The target is a phage portal protein from Bacillales.

Target sequence: MDIFVSSEDRKEVLQLPIIPTDLSVKFSHNNQTFSTISAGDIKLIGMAGLKAISIDSWFPMREYSFAKSPLLGTEAKEFFVKWKRKRRPIRIVIVNNAGYEFHNELYAIEEFTFGYDRVGDMTYSLSLEQFVPKKVT

Starting antibody Fv, numbered sequentially along each chain: VH: QVQLVQSGAEVKKPGASVKVSCKASGYTSTKYLISWVRQAPGQGLEWMGWIRFNSGYTNYAQKLQGRVTMTTDTSTSTAYMELRSLRSDDTAVYYCARSEVYNLYTLDLWGRGTLVTVSS VL: DIQMTQSPSSVSASVGDRVTITCRASQGNVMGFAWYQQKPGKAPKLLIYAADVLESGVPSRFSGSGSGTDFTLTISSLQPEDFATYYCQQGYLQKPTFGGGTKVEIK

In silico complex, binder last:
Amino acid sequence: MDIFVSSEDRKEVLQLPIIPTDLSVKFSHNNQTFSTISAGDIKLIGMAGLKAISIDSWFPMREYSFAKSPLLGTEAKEFFVKWKRKRRPIRIVIVNNAGYEFHNELYAIEEFTFGYDRVGDMTYSLSLEQFVPKKVT
Amino acid sequence: QVQLVQSGAEVKKPGASVKVSCKASGYTSTKYLISWVRQAPGQGLEWMGWIRFNSGYTNYAQKLQGRVTMTTDTSTSTAYMELRSLRSDDTAVYYCARSEVYNLYTLDLWGRGTLVTVSS
Amino acid sequence: DIQMTQSPSSVSASVGDRVTITCRASQGNVMGFAWYQQKPGKAPKLLIYAADVLESGVPSRFSGSGSGTDFTLTISSLQPEDFATYYCQQGYLQKPTFGGGTKVEIK
């Protein structure tokens, strides 16, 4: 499995050097609850909500033979900080071992935090929410 | 002017080594890689490997593992590719090409190529 | 490794013709798929990356499309400067591979 991240315009493309062990994609619905005199609380199942991705992982700050790409944490940090500051979405592409992409969607960066572990590699947490482009006619 | 300037053509005998240079000019190399791509006469393009300019991290094509060494000299902004134990089928034009760490597989700037001829 | 099948190997065309070149990868990654133009005695030149994004300075008559394993380069109205060899590239990192090339010749 390989994970790619790009700018919205695809002019910048990263490959995550380390496949996260804790990658989750959440699906939800925009449900509503209201109270009635005769039936009590009723929940209406709404339309599907936005997908969310949560990643907790690390970026190398030096070369490792097991890394999927030569991307270093300083470069990854610059990418996520830049696009979050610009308030533009990024693209997440997930490719299986046969090379088929089974996930390719735009996400807003809700939170990006980073730190350093005791050997100096960068730890990070990335929270993403699906971005649905407004169609212009 | 943003460019990659390669060393001149070389003629070698089988069993010798060749070292081709590629000088980057007009841009800052800290976020870039240099790939080496060769093209035998009348043939297509063959990727040989890449080197990350600043760190010296390399990735070689499996076919060439053990015969190729790529290095950089950051003080002169120059990348080098050395191919050892040359054979006649190593005769090719050797290109260096640049990619960004943010687009590792896209070669957006190419050198003019260096012809290496291996003949007995 | 990923195998690239590029077709046709050559095409004869006239100025103004629409030319279509296809590539099929044994594995696909639209983020890494690129097209290059090479004229005789010259280095390759990047035309399209990420399957459908034009490189800066490339004329709008060039377009790319495709996803998964099947990709297409189209020249909508061939110009005299477009007679060249075109290569696709699968950009699966660590081991990028090129197609065999398509020579576009004057009819």
């Amino acid at each position: 499995m390989d994970i790619f991240v790009s700018s919205e315009d695809r002019k910048e493309v990263l490959q995550l050097p380390i496949i996260p062990t804790d990658l989750s994609v959440k699906f939800s619905h925009n449900n509503q609850t209201f109270s009635t005199i005769s039936a009590g609380d009723i929940k209406l199942i709404g339309m599907a909500g936005l997908k969310a991705i949560s990643i907790d992982s690390w970026f190398p700050m030096r070369e490792y033979s097991f890394a999927k790409s030569p991307l270093l944490g300083t470069e990854a940090k610059e990418f996520f900080v830049k696009w979050k500051r610009k308030r533009r979405p990024i693209r997440i592409v997930i490719v299986n071992n046969a090379g088929y992409e089974f996930h390719n969607e735009l996400y807003a960066i809700e939170e990006f935090t980073f730190g350093y572990d005791r050997v100096g590699d960068m730890t990070y947490s990335l929270s993403l929410e699906q971005f649905v482009p407004k169609k212009v006619t | 002017q943003v460019q990659l300037v390669q060393s001149g053509a070389e003629v070698k005998k089988p069993g010798a080594s060749v070292k081709v240079s590629c000088k980057a000019s007009g841009y800052t190399s800290t976020k870039y890689l240099i790939s080496w791509v060769r093209q035998a006469p009348g043939q297509g393009l063959e990727w040989m490997g890449w080197i990350r300019f600043n760190s010296g991290y390399t990735n070689y094509a499996q076919k060439l593992q053990g015969r190729v060494t790529m290095t950089t000299d950051t003080s002169t902004s120059t990348a080098y590719m050395e191919l050892r134990s040359l054979r006649s089928d190593d005769t090719a034009v050797y290109y260096c090409a640049r990619s960004e760490v943010y687009n590792l597989y896209t070669l957006d700037l190419w050198g003019r190529g260096t012809l290496v001829t291996v003949s007995s | 490794d990923i195998q690239m099948t590029q077709s046709p190997s050559s095409v004869s065309a006239s100025v103004g013709d629409r030319v279509t070149i296809t590539c099929r990868a044994s594995q696909g990654n639209v983020m890494g798929f690129a097209w290059y133009q090479q004229k005789p005695g010259k280095a390759p030149k990047l035309l399209i990356y990420a399957a459908d994004v034009l490189e800066s300075g490339v004329p709008s008559r060039f377009s790319g499309s495709g996803s998964g394993t099947d990709f297409t380069l189209t020249i909508s109205s061939l110009q005299p400067e477009d007679f060249a060899t075109y290569y696709c590239q699968q950009g699966y990192l660590q081991k990028p591979t090129f197609g065999g090339g398509t020579k576009v010749e004057i009819k």

All structures and binding outcomes described here are computational predictions, and none comes from an assay.

Consider first light-chain M31L, which is predicted to help binding greatly. In CDR-L1, methionine rests against the target's Phe4, Val13 and Val93. Leucine keeps these partners and also reaches Ser6 and Arg10, while light-chain Asn29 and Val30 gain contacts with target Glu101. The branched side chain probably fits this hydrophobic strand surface better, and the mutant becomes the running best.

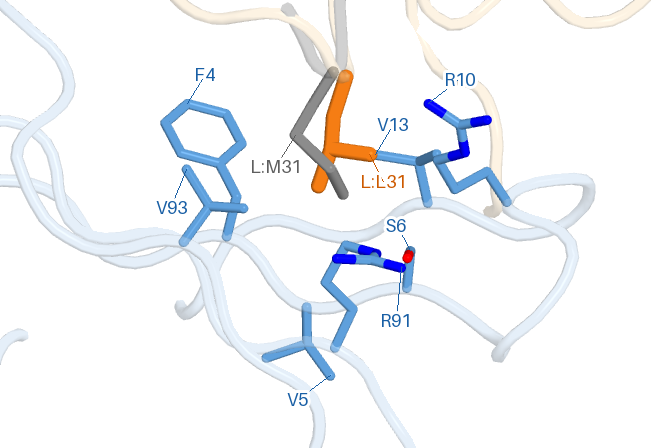
Light-chain M31L beside target Phe4, Ser6, Arg10, Val13 and Val93, with the old side chain gray, the new one orange and target residues blue. Each close-up shows one of several predicted models, with close polar atoms joined by dashes; the text follows the consensus of the predictions, so the two can differ.

With heavy-chain L33Y + S55K and light-chain Y49E in place, predicted binding falls. Heavy-chain Tyr33 meets target Pro70 more fully than leucine does, but Lys55 forfeits serine's hydrogen bond to target Glu63. In the light-chain framework, Glu49 gives up tyrosine's packing against target Lys11. Either loss might outweigh the gain.

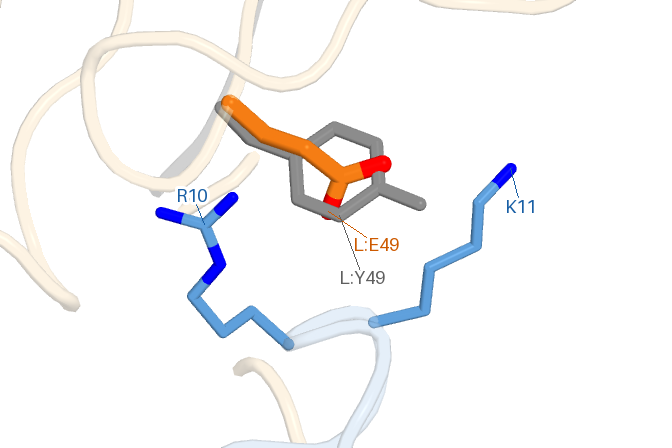
Light-chain Y49E beside target Arg10 and Lys11.

Introducing light-chain L31T into the running best greatly loosens its modelled grip. Threonine retains target Phe4 and Val13 but loses Ser6, Arg10 and Val93, and nearby loop contacts with target Gly99 disappear. A short, polar side chain seems to cover this patch poorly.

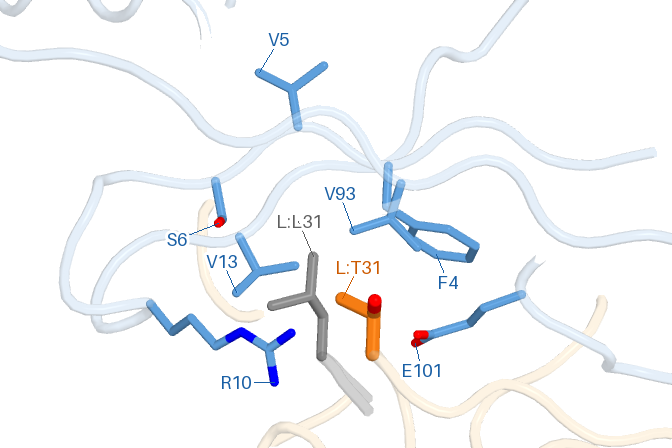
Light-chain L31T beside target Phe4, Ser6, Arg10, Val13 and Val93.

Predicted binding, given heavy-chain N103K and light-chain N29I + G91N, rises. The substituted residues do not explain why. Heavy-chain Lys103 loses hydrogen bonds to the backbone of target Lys11 and Val13, light-chain Ile29 leaves the patch around target Phe4, and light-chain position 91 has no lasting contact before or after. The antibody shifts, however, moving heavy-chain Leu104 from target Pro70 onto Phe4 and Val13, while heavy-chain Leu33 settles against Pro70. This repacking may underlie the gain, and all three substitutions are carried forward.

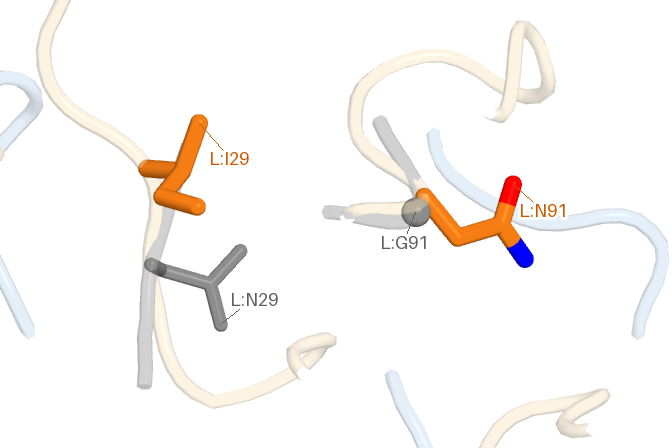
Light-chain N29I + G91N, with the old binder laid onto the new pose and no target residue close enough to draw.

In the modelled complex, the heavy-chain L104V mutant binds about as favorably as the running best. Leucine in CDR-H3 spans target Phe4, Val13, Leu14 and Gln15. The smaller valine keeps only Val13 but adds a backbone hydrogen bond to it, which may compensate. Leucine is retained.

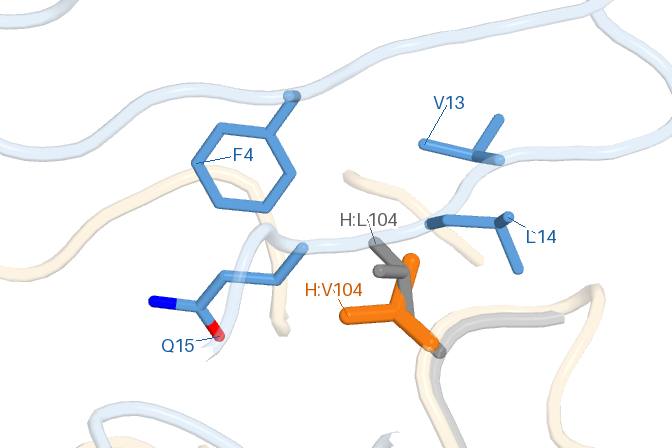
Heavy-chain L104V beside target Phe4, Val13, Leu14 and Gln15.

The net prediction for heavy-chain Y105R and light-chain L31A + G32E is poorer binding. Heavy-chain Arg105 still lies against target Pro70 but lacks tyrosine's hydrogen bonds to Glu75 and the Leu71 backbone. Light-chain Ala31 keeps target Phe4, leucine's only partner since the shift, and Glu32 gains contact with the same ring. Removing the tyrosine and placing a charge against a hydrophobic surface are both plausible costs.

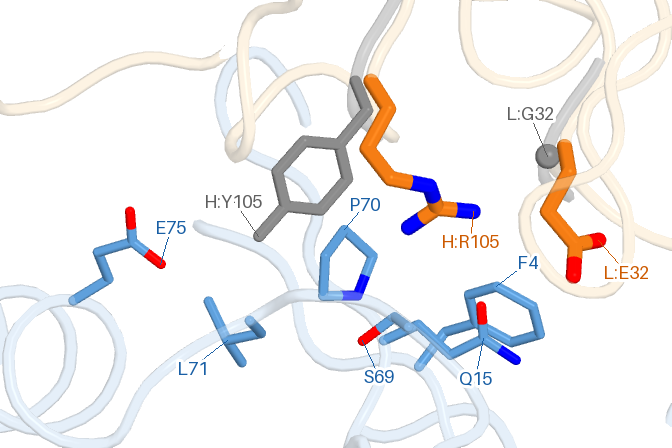
Heavy-chain Y105R and light-chain G32E with target Phe4, Gln15, Pro70, Leu71 and Glu75.

Consider next light-chain V30A + G32R, which is predicted to help binding. Alanine preserves valine's contacts with target Asp2, Phe4 and Val95. Where glycine only grazes Phe4, arginine lies against it and hydrogen-bonds to target Gln15, as suits a long aliphatic stem with a polar tip. This may explain the gain, although heavy-chain Arg52 loses its salt bridge to target Glu75 and neither substitution is tested alone. Both enter the running best.

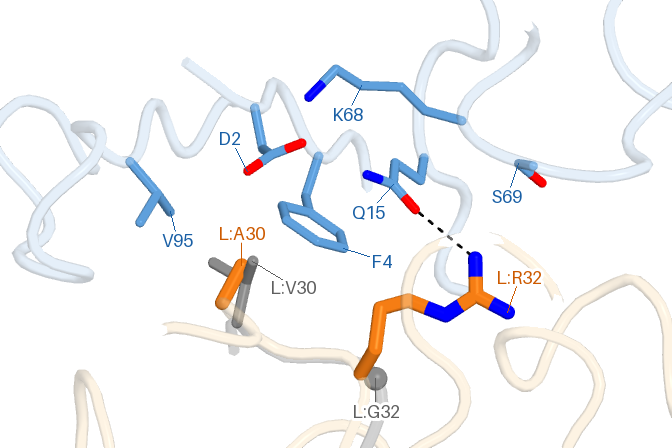
Light-chain V30A + G32R beside target Asp2, Phe4, Gln15 and Val95.

With heavy-chain Y105G and light-chain N91Y + L93N in place, computed binding falls. Glycine removes the ring that covers target Pro70 and Leu71, along with its hydrogen bond to the Leu71 backbone. In CDR-L3, Tyr91 finds no stable partner, and Asn93 largely relinquishes leucine's contact with target Lys68. Thinner packing along this target loop is the likely cost.

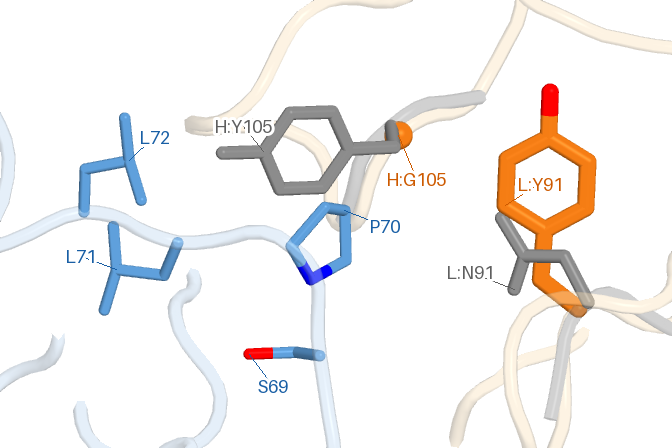
Heavy-chain Y105G and light-chain N91Y with target Ser69, Pro70, Leu71 and Leu72.

Grafting heavy-chain S55G + L104M and light-chain Y49G onto the running best sharply weakens its predicted hold. Heavy-chain Met104 keeps leucine's partners, and Gly55 removes only a marginal contact with target Glu63. Light-chain Gly49, however, loses both packing and a hydrogen bond at target Lys11. Elsewhere, salt bridges rearrange and heavy-chain Tyr105 releases target Leu71. The lost tyrosine contacts offer the readiest explanation.

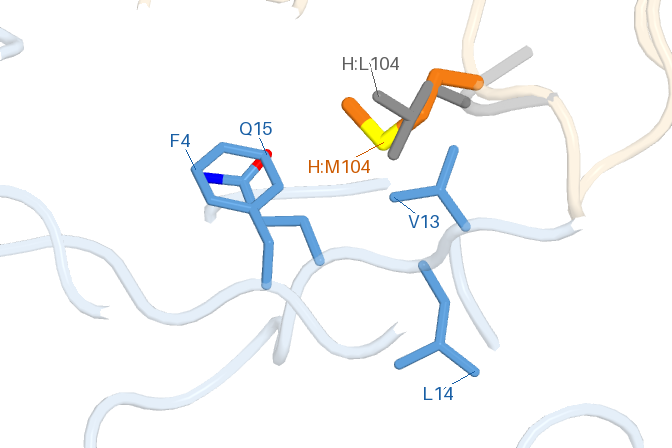
Heavy-chain L104M beside target Phe4, Val13, Leu14 and Gln15.

Expected binding, given heavy-chain Y57N + Y102T, stays about level. Asn57 in CDR-H2 still meets target Glu63. Thr102 in CDR-H3 keeps target Glu12 and the backbone hydrogen bond to Val13, but loses Leu14, Glu75 and Phe79. The ring may matter less than its contacts suggest, or a new salt bridge from heavy-chain Lys31 to target Glu78 may compensate. The running best is unchanged.

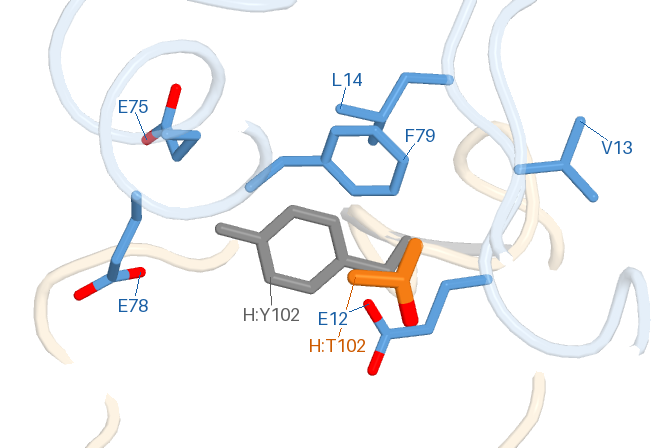
Heavy-chain Y102T beside target Glu12, Val13, Leu14, Glu75 and Phe79.

In the computed complex, the mutant carrying heavy-chain Y57F and light-chain Q94A binds about as well as the running best. Phenylalanine maintains the contact with target Glu63 without a hydroxyl. Alanine loses glutamine's hydrogen bond to the target's Ala67 backbone and its contact with Pro70, suggesting that these contribute little. Neither substitution is kept.

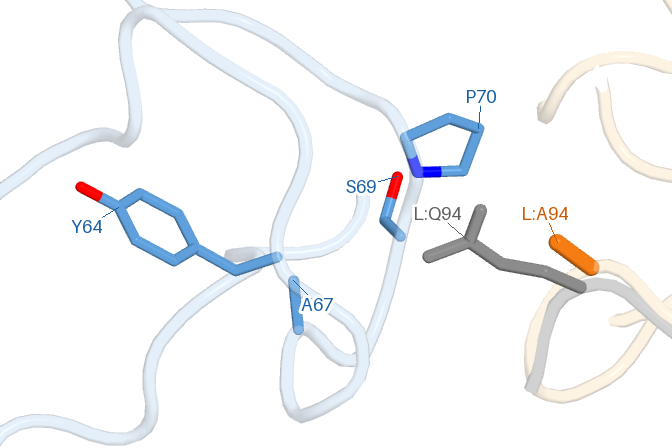
Light-chain Q94A beside target Tyr64, Ala67, Ser69 and Pro70.

The net prediction for heavy-chain K31S and light-chain R32N is essentially unaffected binding. Ser31 in CDR-H1 gains a hydrogen bond to target Glu75, while heavy-chain Tyr102 loses its packing there. Light-chain Asn32 reproduces arginine's contacts with target Phe4 and Gln15, so a positive charge appears unnecessary at this position. The running best stands.

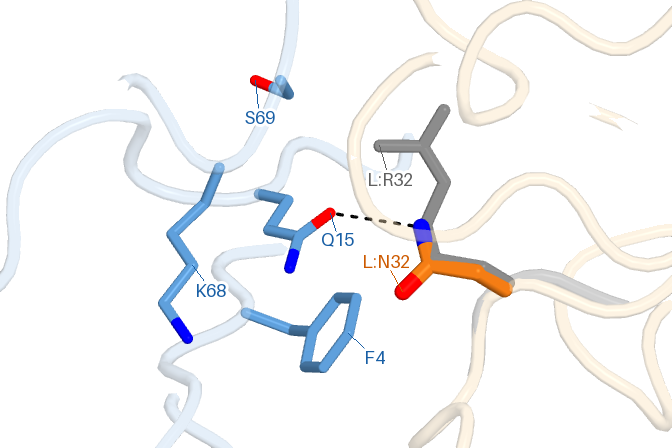
Light-chain R32N beside target Phe4 and Gln15.

Consider now heavy-chain R52P + Y105F, which is predicted to leave binding much the same. Proline in CDR-H2 gives up arginine's salt bridge to target Glu63, hydrogen bond to the Pro70 backbone and contact with Leu72, perhaps offset by heavy-chain Lys31 pairing with target Glu78. Phenylalanine loses tyrosine's hydrogen bond but still covers target Pro70 and Leu71, suggesting that the ring matters more than the hydroxyl. The mutant is not adopted.

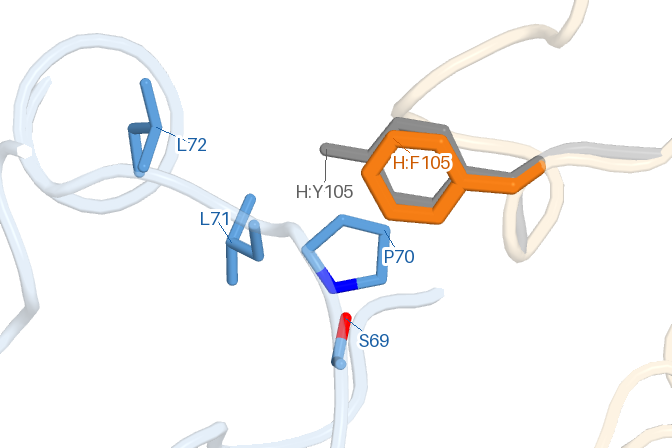
Heavy-chain Y105F beside target Ser69, Pro70, Leu71 and Leu72.

With heavy-chain V101I + L104W + Y105Q in place, predicted binding falls steeply. Within CDR-H3, Ile101 keeps target Glu75, whereas Gln105 holds Pro70 but loses Leu71. Trp104 gains hydrogen bonds to the backbone of target Val13 and Leu14 but loses Gln15. Light-chain Ala30 and Leu31 also part from target Asp2 and Phe4, respectively. The bulky indole may displace CDR-L1, compounding the loss of the tyrosine ring.

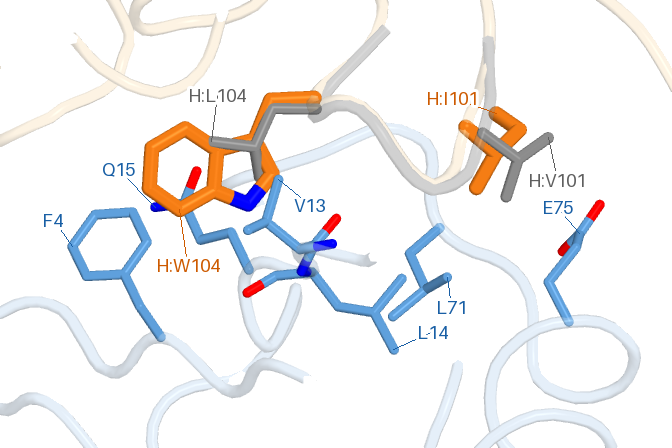
Heavy-chain V101I + L104W beside target Phe4, Val13, Leu14, Gln15 and Glu75.

The best design overall carries heavy-chain N103K and light-chain N29I + V30A + M31L + G32R + G91N. It is predicted to bind far better than the starting antibody, with a confidently modelled interface.

Final sequence: VH: QVQLVQSGAEVKKPGASVKVSCKASGYTSTKYLISWVRQAPGQGLEWMGWIRFNSGYTNYAQKLQGRVTMTTDTSTSTAYMELRSLRSDDTAVYYCARSEVYKLYTLDLWGRGTLVTVSS VL: DIQMTQSPSSVSASVGDRVTITCRASQGIALRFAWYQQKPGKAPKLLIYAADVLESGVPSRFSGSGSGTDFTLTISSLQPEDFATYYCQQNYLQKPTFGGGTKVEIK

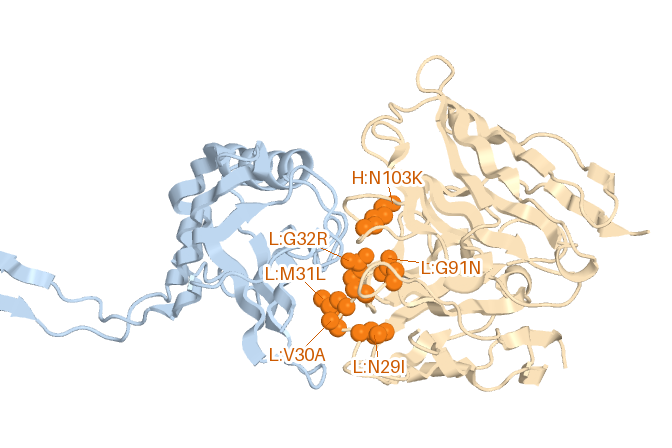
The whole final complex, with the target pale blue, the binder pale orange and side chains that differ from the start as orange spheres.

The predictions favor a binder that covers the target's hydrophobic Phe4 and Val13 with medium-sized aliphatic side chains. The clearest evidence is at light-chain position 31, where leucine far outperforms methionine and threonine before the pose shifts. At heavy-chain position 104, either leucine or valine serves. Light-chain position 32 appears to suit a residue that both lies against target Phe4 and hydrogen-bonds to Gln15, as arginine and asparagine do.

Less certainly, because the evidence comes from combined substitutions, the predictions favor an aromatic ring at heavy-chain position 105 over target Pro70 and Leu71, and light-chain Tyr49 against target Lys11. Heavy-chain positions 52, 57 and 102 and light-chain position 94 seem more tolerant. The substitutions to avoid are threonine at light-chain position 31 and, more tentatively, those that remove the ring of heavy-chain Tyr105 or light-chain Tyr49, place glutamate at light-chain position 32, or introduce tryptophan at heavy-chain position 104.